# Trial-by-Trial Swaps in a Nanobody Against a DUF2203 Family Protein

The target is a DUF2203 family protein from Actinomycetota; the sequence shown may be one domain of it.

Target sequence: MSEEEEKPIRHFSAEEANALLPSVAPLVEELRDAHALMEERQDEVTESIPTNGGGAVHREFREATSRAAKALGGLEELGLVVRDPSSGLVDFPAVREGQEVFLCWRLGEPSVAWFHPPETGFAGREPL

Starting nanobody, with both chains numbered sequentially: QVQLVESGGGLVQAGDSLRLSCAASGRTYIISAMAWFRQAPGKEREFVAAIFRLFGPPYYADSVRGRFTISKDNAKNTVNLRMNSLKSEDTAIYYCAAIRRSAIGVVTDPENYNYWGQGTQVTVSS

Predicted complex (target, then binder):
């Protein structure tokens, strides 16, 4: 593995990020849904006595985990950063005035309309 | 680029508890999982515990299950290892390590880890 990252960081304009939302939103929704199912089944798996590792609850947990991992992988392949699967919060790496920032979007918002520097996160986001 | 810094090591007596902390800095969003490994003198580095950044259950080596708890604080980019009921065989240098995203490998294998801290010594006297 080279000393540089195998895949360079993609930086987005606001226009590019908004153009991707039709592709991004379904993946974020799938990730949120699969993650919620994982959380629900994880409590049941923790309380069950494993007999052979193949019971229905364990299989449902593994299937939900696979769905979540696939959705996460799709978002990362597009160059996004997932911040919170539960709320559907994602960031698009960007450059603003020569500095790395993140364009911020949460499931349910009509467009990519916010940004924040790396250090402040969602709570410190500002309008574009 | 990610840097990992451990803290919290020290000398304790058998039966005591200790909390280790690992702070990640740099482009921390590329981390998919973080783990603790340990290495006692004359032994190979062994897996202790791992936790995923976003989702998935924590994993524990059999030798520490029920005694050690790994937890995370994503807002602070830290991972903690609470070690209860310490034994003399827990004496080791404890290393924090991280796997870069897109790795769906075996979290117990140190060769899958891309970033390593310098280690913190834990000594458990009998």
């Amino acid at each position: 593995m080279s000393e540089e990252e195998e895949k360079p960081i993609r930086h987005f304009s606001a226009e590019e990020a908004n153009a991707l939302l039709p592709s991004v939103a379904p993946l974020v929704e799938e990730l949120r849904d699969a993650h919620a199912l994982m959380e629900e089944r994880q409590d049941e798996v923790t309380e069950s006595i494993p007999t052979n590792g193949g019971g229905a609850v364990h299989r449902e947990f593994r299937e939900a985990t696979s769905r979540a991992a696939k959705a996460l992988g799709g978002l990362e392949e597009l160059g996004l950063v997932v911040r919170d699967p539960s709320s559907g919060l994602v960031d698009f790496p960007a450059v603003r005035e020569g500095q790395e920032v993140f364009l911020c979007w949460r499931l349910g918002e009509p467009s990519v309309a916010w940004f924040h520097p790396p250090e402040t996160g969602f709570a410190g986001r500002e309008p574009l | 680029q990610v840097q990992l810094v451990e803290s919290g090591g020290g000398l304790v007596q058998a039966g005591d508890s200790l909390r280790l902390s690992c702070a990640a800095s740099g482009r921390t969003y590329i981390i998919s999982a973080m783990a603790w490994f340990r290495q006692a003198p004359g032994k190979e580095r062994e897996f202790v515990a791992a936790i995923f950044r976003l989702f998935g259950p924590p994993y524990y080596a059999d030798s520490v299950r029920g005694r050690f708890t790994i937890s995370k604080d994503n807002a602070k980019n830290t991972v903690n290892l609470r070690m209860n009921s310490l034994k003399s065989e827990d004496t080791a240098i404890y290393y924090c390590a991280a796997i870069r995203r897109s790795a769906i490998g075996v979290v117990t294998d140190p060769e899958n880890y891309n970033y390593w801290g310098q280690g913190t010594q834990v000594t458990v006297s009998s």

Every structure and binding effect described here is computed, not measured.

Trial 1. The starting design is the first reference, and the swaps are Phe52His/Phe55Leu/Gly56Pro, all in CDR2. Phe55 packs against a helical pocket of the target (Leu31, His35, Met38, Ala68, Ala69, Leu72). Gly56 lies lightly against Met38 and Gln42, and Phe52 has no lasting contact. Predicted affinity rises, and the triple swap becomes the reference. Leu55 keeps only Met38, Ala68 and Leu72, while Pro56 packs more firmly on Met38 and Gln42, and the backbone of Leu54 gains a hydrogen bond to His35. A smaller greasy side chain may suit this pocket, though the three swaps cannot be separated.

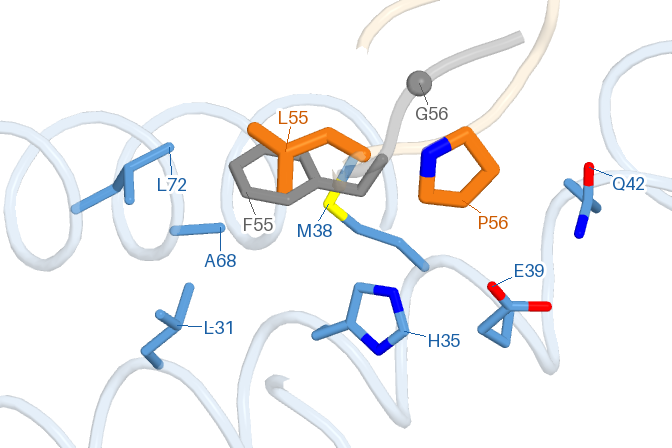
Close-up of Phe55Leu/Gly56Pro, with the old side chains gray, the new ones orange and the target's residues, including Met38, Gln42, Ala68 and Leu72, blue. Each close-up shows one of several predicted models, with close polar atoms joined by dashes; the text follows the consensus of the predictions, so the two can differ.

Trial 2. The swaps are Arg27Tyr in CDR1 and Leu54Gly in CDR2. Arg27 packs on the target's Ile9 and forms a salt bridge with its Glu100. Leu54 sits among Leu72, Val82 and Pro85, with its backbone bonded to His35. Predicted affinity falls steeply, and the reference stays. The model no longer places the binder dependably, so there are no new contacts to read. Glycine has no side chain to fill a greasy site and tyrosine carries no charge for Glu100; either loss could contribute.

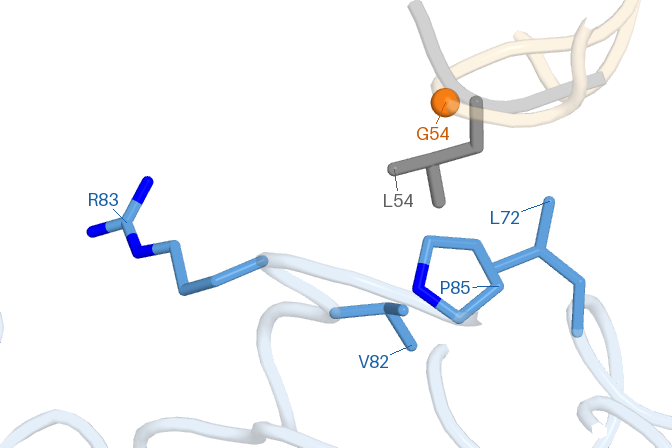
Close-up of Leu54Gly beside the target's Leu72, Val82, Arg83 and Pro85.

Trial 3. The swaps are Pro57Leu in CDR2 and Ala103Glu in CDR3. Pro57 packs on the target's Phe61; Ala103 touches nothing consistently. Predicted affinity is about level, so the reference is kept. Leu57 holds Phe61 and adds Met38 and Thr65, while Glu103 makes no steady contact. The binder also shifts, and Arg53 loses its hydrogen bond to the backbone of Val82, as Pro56 loses Gln42. Those losses may offset the extra greasy contact.

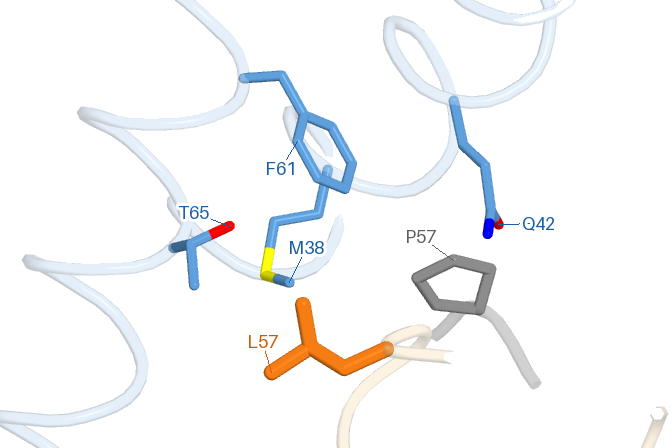
Close-up of Pro57Leu with the target's Met38, Gln42, Phe61 and Thr65.

Trial 4. The swaps are Arg100Gly/Tyr115His, both in CDR3. Arg100 packs on the target's Glu6 and hydrogen-bonds to the backbone of Lys7; Tyr115 hydrogen-bonds to Glu6. Predicted affinity falls, leaving the reference unchanged. Gly100 reaches nothing, and His115 packs on Glu6 without the hydrogen bond. Leu55 picks up Ala69, which evidently does not compensate. The likely cost is lost side-chain contact with the target's N-terminal segment, though the two swaps are not told apart.

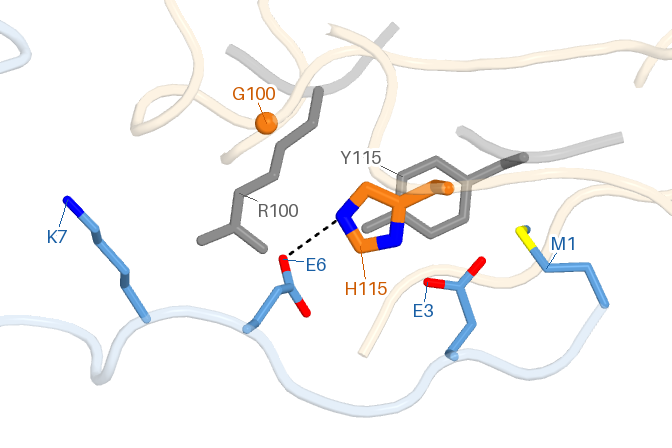
Close-up of Arg100Gly/Tyr115His near the target's Met1, Glu3, Glu6 and Lys7.

Trial 5. The swaps are Arg27His in CDR1 and Pro57Ile in CDR2. Arg27 packs on the target's Ile9 and pairs with Glu100, while Pro57 rests on Phe61. Predicted affinity falls, and the reference stands. His27 only grazes Glu100. Ile57 packs on Met38 and Thr65 but gives up Phe61, and Leu55 loses Met38. Histidine is shorter than arginine and often uncharged, so a weakened charge pairing is one plausible cause.

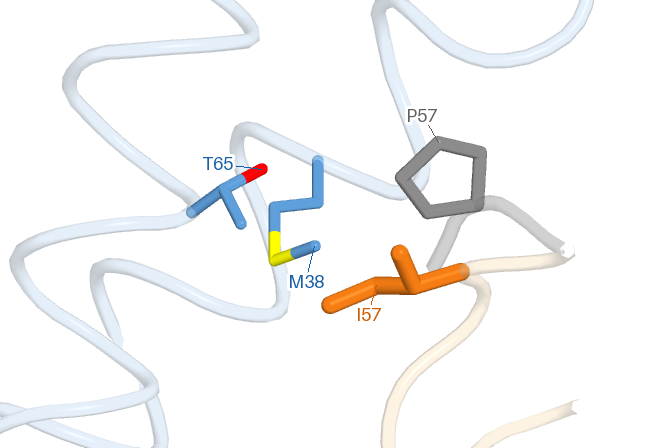
Close-up of Pro57Ile with the target's Met38 and Thr65, the old binder laid onto the new pose.

Trial 6. The swaps are Leu54Arg in CDR2 and Ser102Asp in CDR3. Leu54 packs on the target's Leu72, Val82 and Pro85 and bonds to His35 through its backbone; Ser102 lightly meets Glu76. Predicted affinity falls sharply, and the reference remains. No reliable placement of the binder comes out, so the new contacts are unknown. A charged arginine suits a greasy site poorly, and an aspartate near Glu76 could add repulsion.

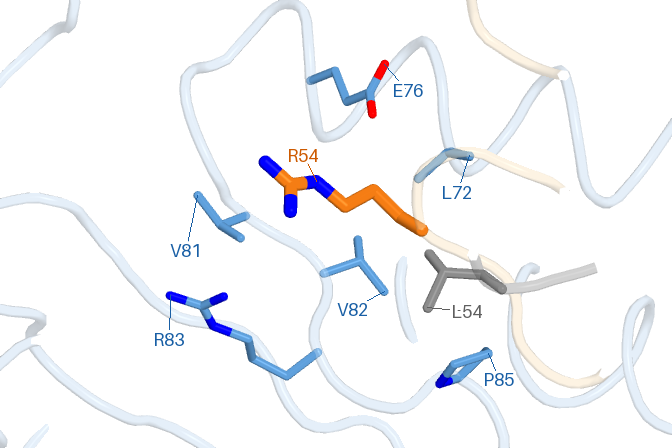
Close-up of Leu54Arg with the target's Leu72, Glu76, Val81, Val82, Arg83 and Pro85.

Trial 7. The swaps are Pro57Leu in CDR2 and Arg100Trp in CDR3. Pro57 packs on the target's Phe61; Arg100 packs on Glu6 and hydrogen-bonds to the backbone of Lys7. Predicted affinity rises, and this pair is carried forward as the new reference. Leu57 covers Met38, Phe61 and Thr65. Trp100 packs on Glu5, Glu6 and Lys7 and hydrogen-bonds to the backbone of Glu5. Gln1 and Ile30 of the binder now also meet Lys7, although Leu54 loses its bond to His35. The broad aromatic surface of tryptophan probably helps, but Leu57 may share the credit.

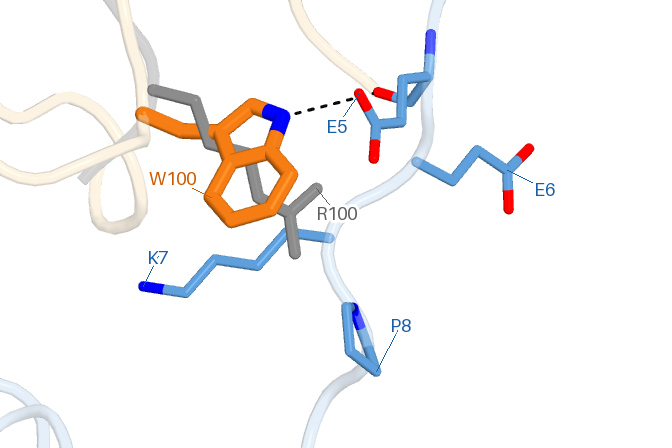
Close-up of Arg100Trp with the target's Glu5, Glu6, Lys7 and Pro8.

Trial 8. The swaps are Arg27Tyr in CDR1 and Leu54Tyr in CDR2. Arg27 forms its salt bridge with the target's Glu100, and Leu54 fills the space by Leu72, Val82 and Pro85. Predicted affinity falls steeply, so the reference holds. The binder shifts: Tyr27 packs on Glu119 instead, and Tyr54 packs on Arg83 and Pro85, with a hydrogen bond to Arg83's backbone. Gln1 loses Glu6 and Lys7. Tyrosine may be too large for leucine's place, and the lost charge pair may add to the cost.

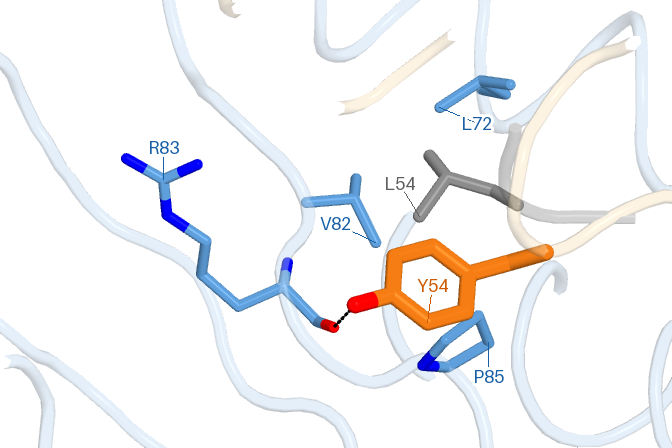
Close-up of Leu54Tyr with the target's Leu72, Val82, Arg83 and Pro85.

Trial 9. The swaps are Asn114Tyr/Tyr115Lys, late in CDR3. Asn114 lightly meets the target's Glu4 and Glu5, and Tyr115 packs on Glu4. Predicted affinity falls, and the reference is retained. Tyr114 brushes Glu3 and Glu4, while Lys115 makes only slight contact with Glu4. Gln1 and Ile30 both lose Lys7, though Ile30 gains Glu6. Lysine's positive charge might be expected to suit these glutamates, but here it does not make up for the lost packing.

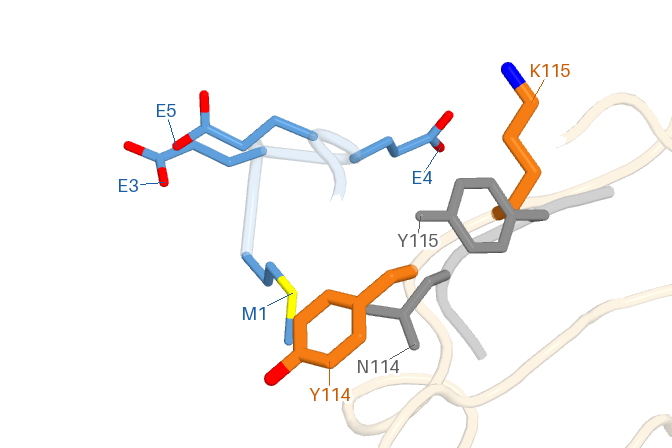
Close-up of Asn114Tyr/Tyr115Lys with the target's Met1, Glu3, Glu4 and Glu5.

Trial 10. The swaps are Trp100Arg/Ile104Val, both in CDR3. Trp100 packs on the target's Glu5, Glu6 and Lys7 and bonds to Glu5's backbone; Ile104 packs on Ala69. Predicted affinity falls, and the reference does not change. Arg100 returns to Glu6 and the backbone of Lys7, Val104 loses Ala69, and Gln1 and Ile30 lose Lys7. Both new side chains offer less greasy surface, a likely but undivided cause.

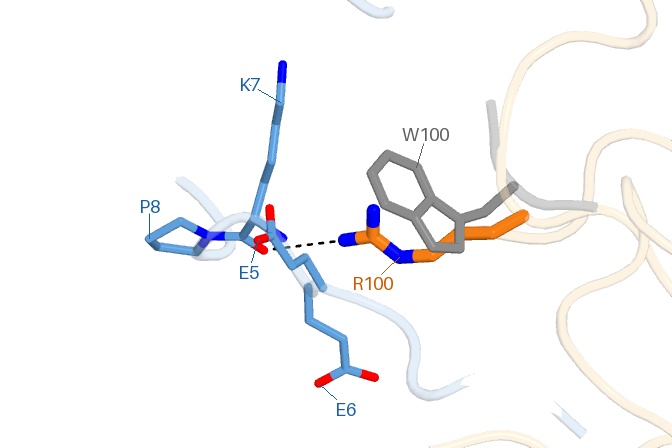
Close-up of Trp100Arg with the target's Glu5, Glu6, Lys7 and Pro8.

Trial 11. The swaps are Leu55Phe/Leu57Phe in CDR2. Leu55 packs on the target's Met38 and Ala68; Leu57 packs on Met38, Phe61 and Thr65. Predicted affinity falls steeply, and the reference stays in place. Phe55 actually touches more residues (Leu31, His35, Met38, Ala68, Leu72), while Phe57 trades Thr65 for Gln42 and Pro56 loses Met38. The contacts do not explain so large a drop; crowding by two bulky rings is only a possibility.

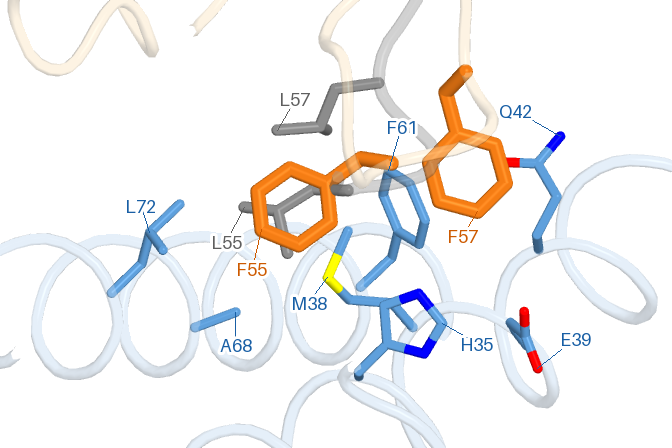
Close-up of Leu55Phe/Leu57Phe with the target's His35, Met38, Glu39, Gln42, Phe61, Ala68 and Leu72.

Trial 12. The swaps are Arg53Lys in CDR2 and Tyr115Thr in CDR3. Arg53 lightly touches the target's Val82, and Tyr115 packs on Glu4. Predicted affinity falls sharply, and the reference is kept. The binder has no trustworthy placement in the model. Lysine keeps arginine's charge and threonine is much smaller than tyrosine, but the modest starting contacts do not account for a loss this large.

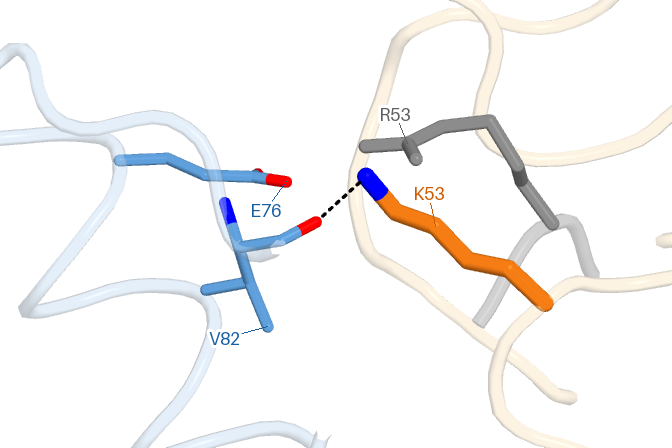
Close-up of Arg53Lys with the target's Glu76 and Val82.

Trial 13. The swaps are Tyr29Trp in CDR1 and Pro58Arg at the end of CDR2. Tyr29 packs on the target's strand residues Val81 and Phe102 and hydrogen-bonds to Glu100; Pro58 touches nothing steadily. Predicted affinity rises, and the pair becomes the reference. Trp29 gives up the hydrogen bond but packs on Ile9 as well as Val81 and Phe102, while Arg58 only skims Gln42. Tryptophan's larger aromatic surface is the likelier source of the gain, though Arg58 is not ruled out.

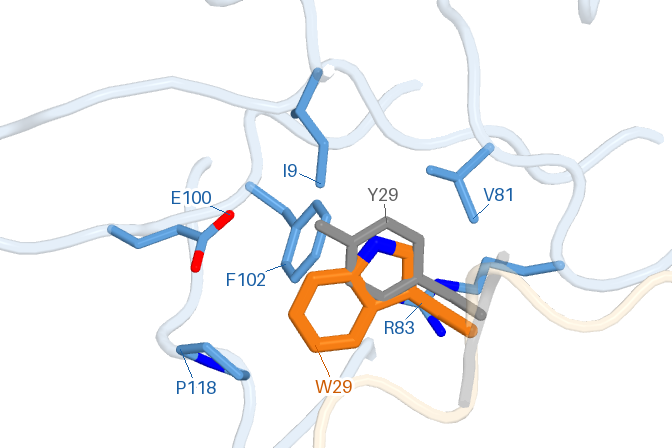
Close-up of Tyr29Trp with the target's Ile9, Val81, Arg83, Glu100, Phe102 and Pro118.

Trial 14. The swaps are Trp100Asn/Arg101Asn/Tyr115Phe in CDR3. Trp100 packs on the target's Glu5, Glu6, Lys7 and Pro8, Arg101 forms a salt bridge with Glu5, and Tyr115 lightly meets Glu5 and Lys7. Predicted affinity falls, and the reference survives. Asn100 and Phe115 touch nothing lasting, and Asn101 just reaches Glu76. The binder shifts, costing Gln1 its hold on Lys7 and Arg27 its salt bridge. Small, neutral asparagines probably cannot replace an aromatic ring and a charge.

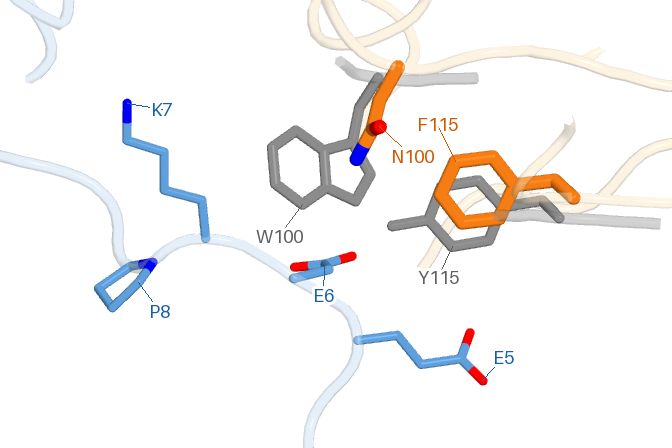
Close-up of Trp100Asn/Tyr115Phe with the target's Glu5, Glu6, Lys7 and Pro8.

Trial 15. The swaps are Trp100Arg/Ser102Val/Thr108Asp in CDR3. Trp100 packs on the target's Glu5, Glu6, Lys7 and Pro8; Ser102 and Thr108 have no steady contact. Predicted affinity falls, and the reference is unchanged. Arg100 forms a salt bridge with Glu6, while Val102 and Asp108 still touch nothing. The binder shifts and Gln1 loses Glu6 and Lys7. One charge pair seems a poor exchange for tryptophan's wide packing.

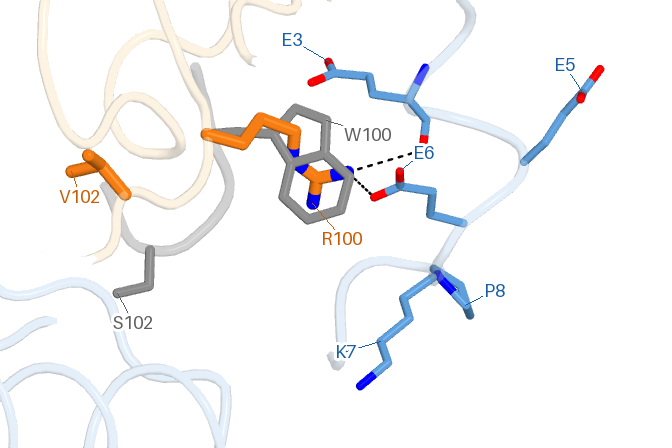
Close-up of Trp100Arg/Ser102Val with the target's Glu3, Glu5, Glu6, Lys7 and Pro8.

Trial 16. The swaps are Trp100Arg/Ser102Val, the previous set without Thr108Asp. The old contacts are the same: Trp100 on the target's Glu5, Glu6, Lys7 and Pro8, and none for Ser102. Predicted affinity falls again, and the reference stays. Arg100 packs on Glu6 and pairs with its charge, Val102 remains idle, and Gln1 and Ile30 lose Lys7. Asp108 is therefore not needed for a fall, and the lost tryptophan packing is the likeliest reason.

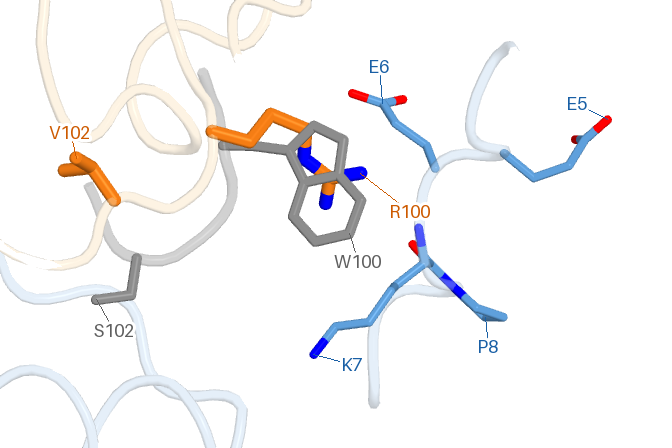
Close-up of Trp100Arg/Ser102Val, without Thr108Asp, beside the target's Glu5, Glu6, Lys7 and Pro8.

Trial 17. The swaps are His52Thr/Leu57Asp in CDR2 and Tyr115Ile in CDR3. His52 grazes the target's Leu72, Leu57 packs on Met38, Phe61 and Thr65, and Tyr115 lightly meets Glu5 and Lys7. Predicted affinity falls steeply, and the reference remains. Asp57 only skims Met38 and Thr65, Thr52 and Ile115 hold nothing, and the binder shifts, with Gln1 losing Lys7. A charged aspartate in a greasy spot is a plausible main cause, but not an isolated one.

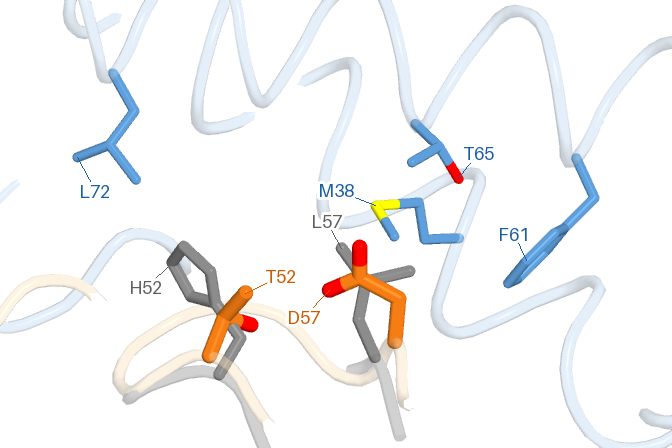
Close-up of His52Thr/Leu57Asp with the target's Met38, Phe61, Thr65 and Leu72.

The overall best is the design from Trial 13, with predicted affinity far above the start. It carries Tyr29Trp, Phe52His, Phe55Leu, Gly56Pro, Pro57Leu, Pro58Arg and Arg100Trp.

Final design: QVQLVESGGGLVQAGDSLRLSCAASGRTWIISAMAWFRQAPGKEREFVAAIHRLLPLRYYADSVRGRFTISKDNAKNTVNLRMNSLKSEDTAIYYCAAIWRSAIGVVTDPENYNYWGQGTQVTVSS

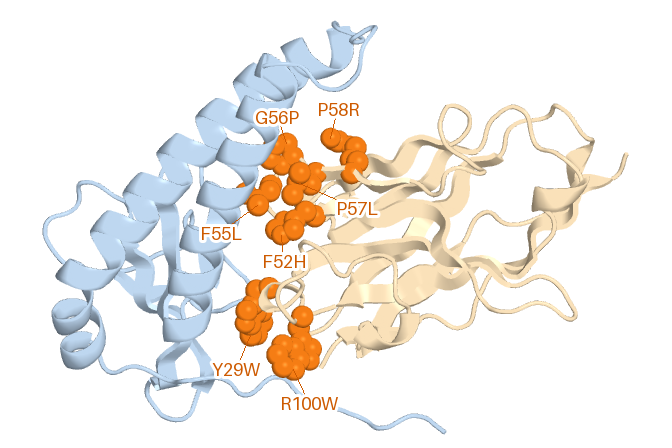
The whole final complex, target pale blue and binder pale orange, with the side chains that differ from the start as orange spheres.

What this target wants, as the predictions have it, is a greasy CDR2 flanked by aromatic and positively charged side chains. At 54, leucine is favored beside Leu72, Val82 and Pro85: glycine, arginine and tyrosine all come with steep falls, though always with a second swap. At 55 and 57, the predictions favor leucine against the Met38, Phe61 and Ala68 surface. Phenylalanine at both falls steeply, and isoleucine or aspartate at 57 appears only in sets that fall.

At 100, tryptophan is favored over the target's Glu5 to Pro8 stretch; arginine, asparagine and, earlier, glycine accompany losses. At 29, tryptophan suits Ile9, Val81 and Phe102. Arginines at 27 and 101 match Glu100 and Glu5, and their replacements appear only in sets that fall. Tyr115 is also best left alone, since five different replacements all accompany falls, though none was tried by itself.

The predictions advise against polar or charged side chains in the greasy CDR2 contacts, small ones at 100, and loss of positive charge facing the target's glutamates. Positive charge alone is not enough, as arginine at 100 shows. Most swaps came in company, so these are leanings to test one at a time, not settled rules.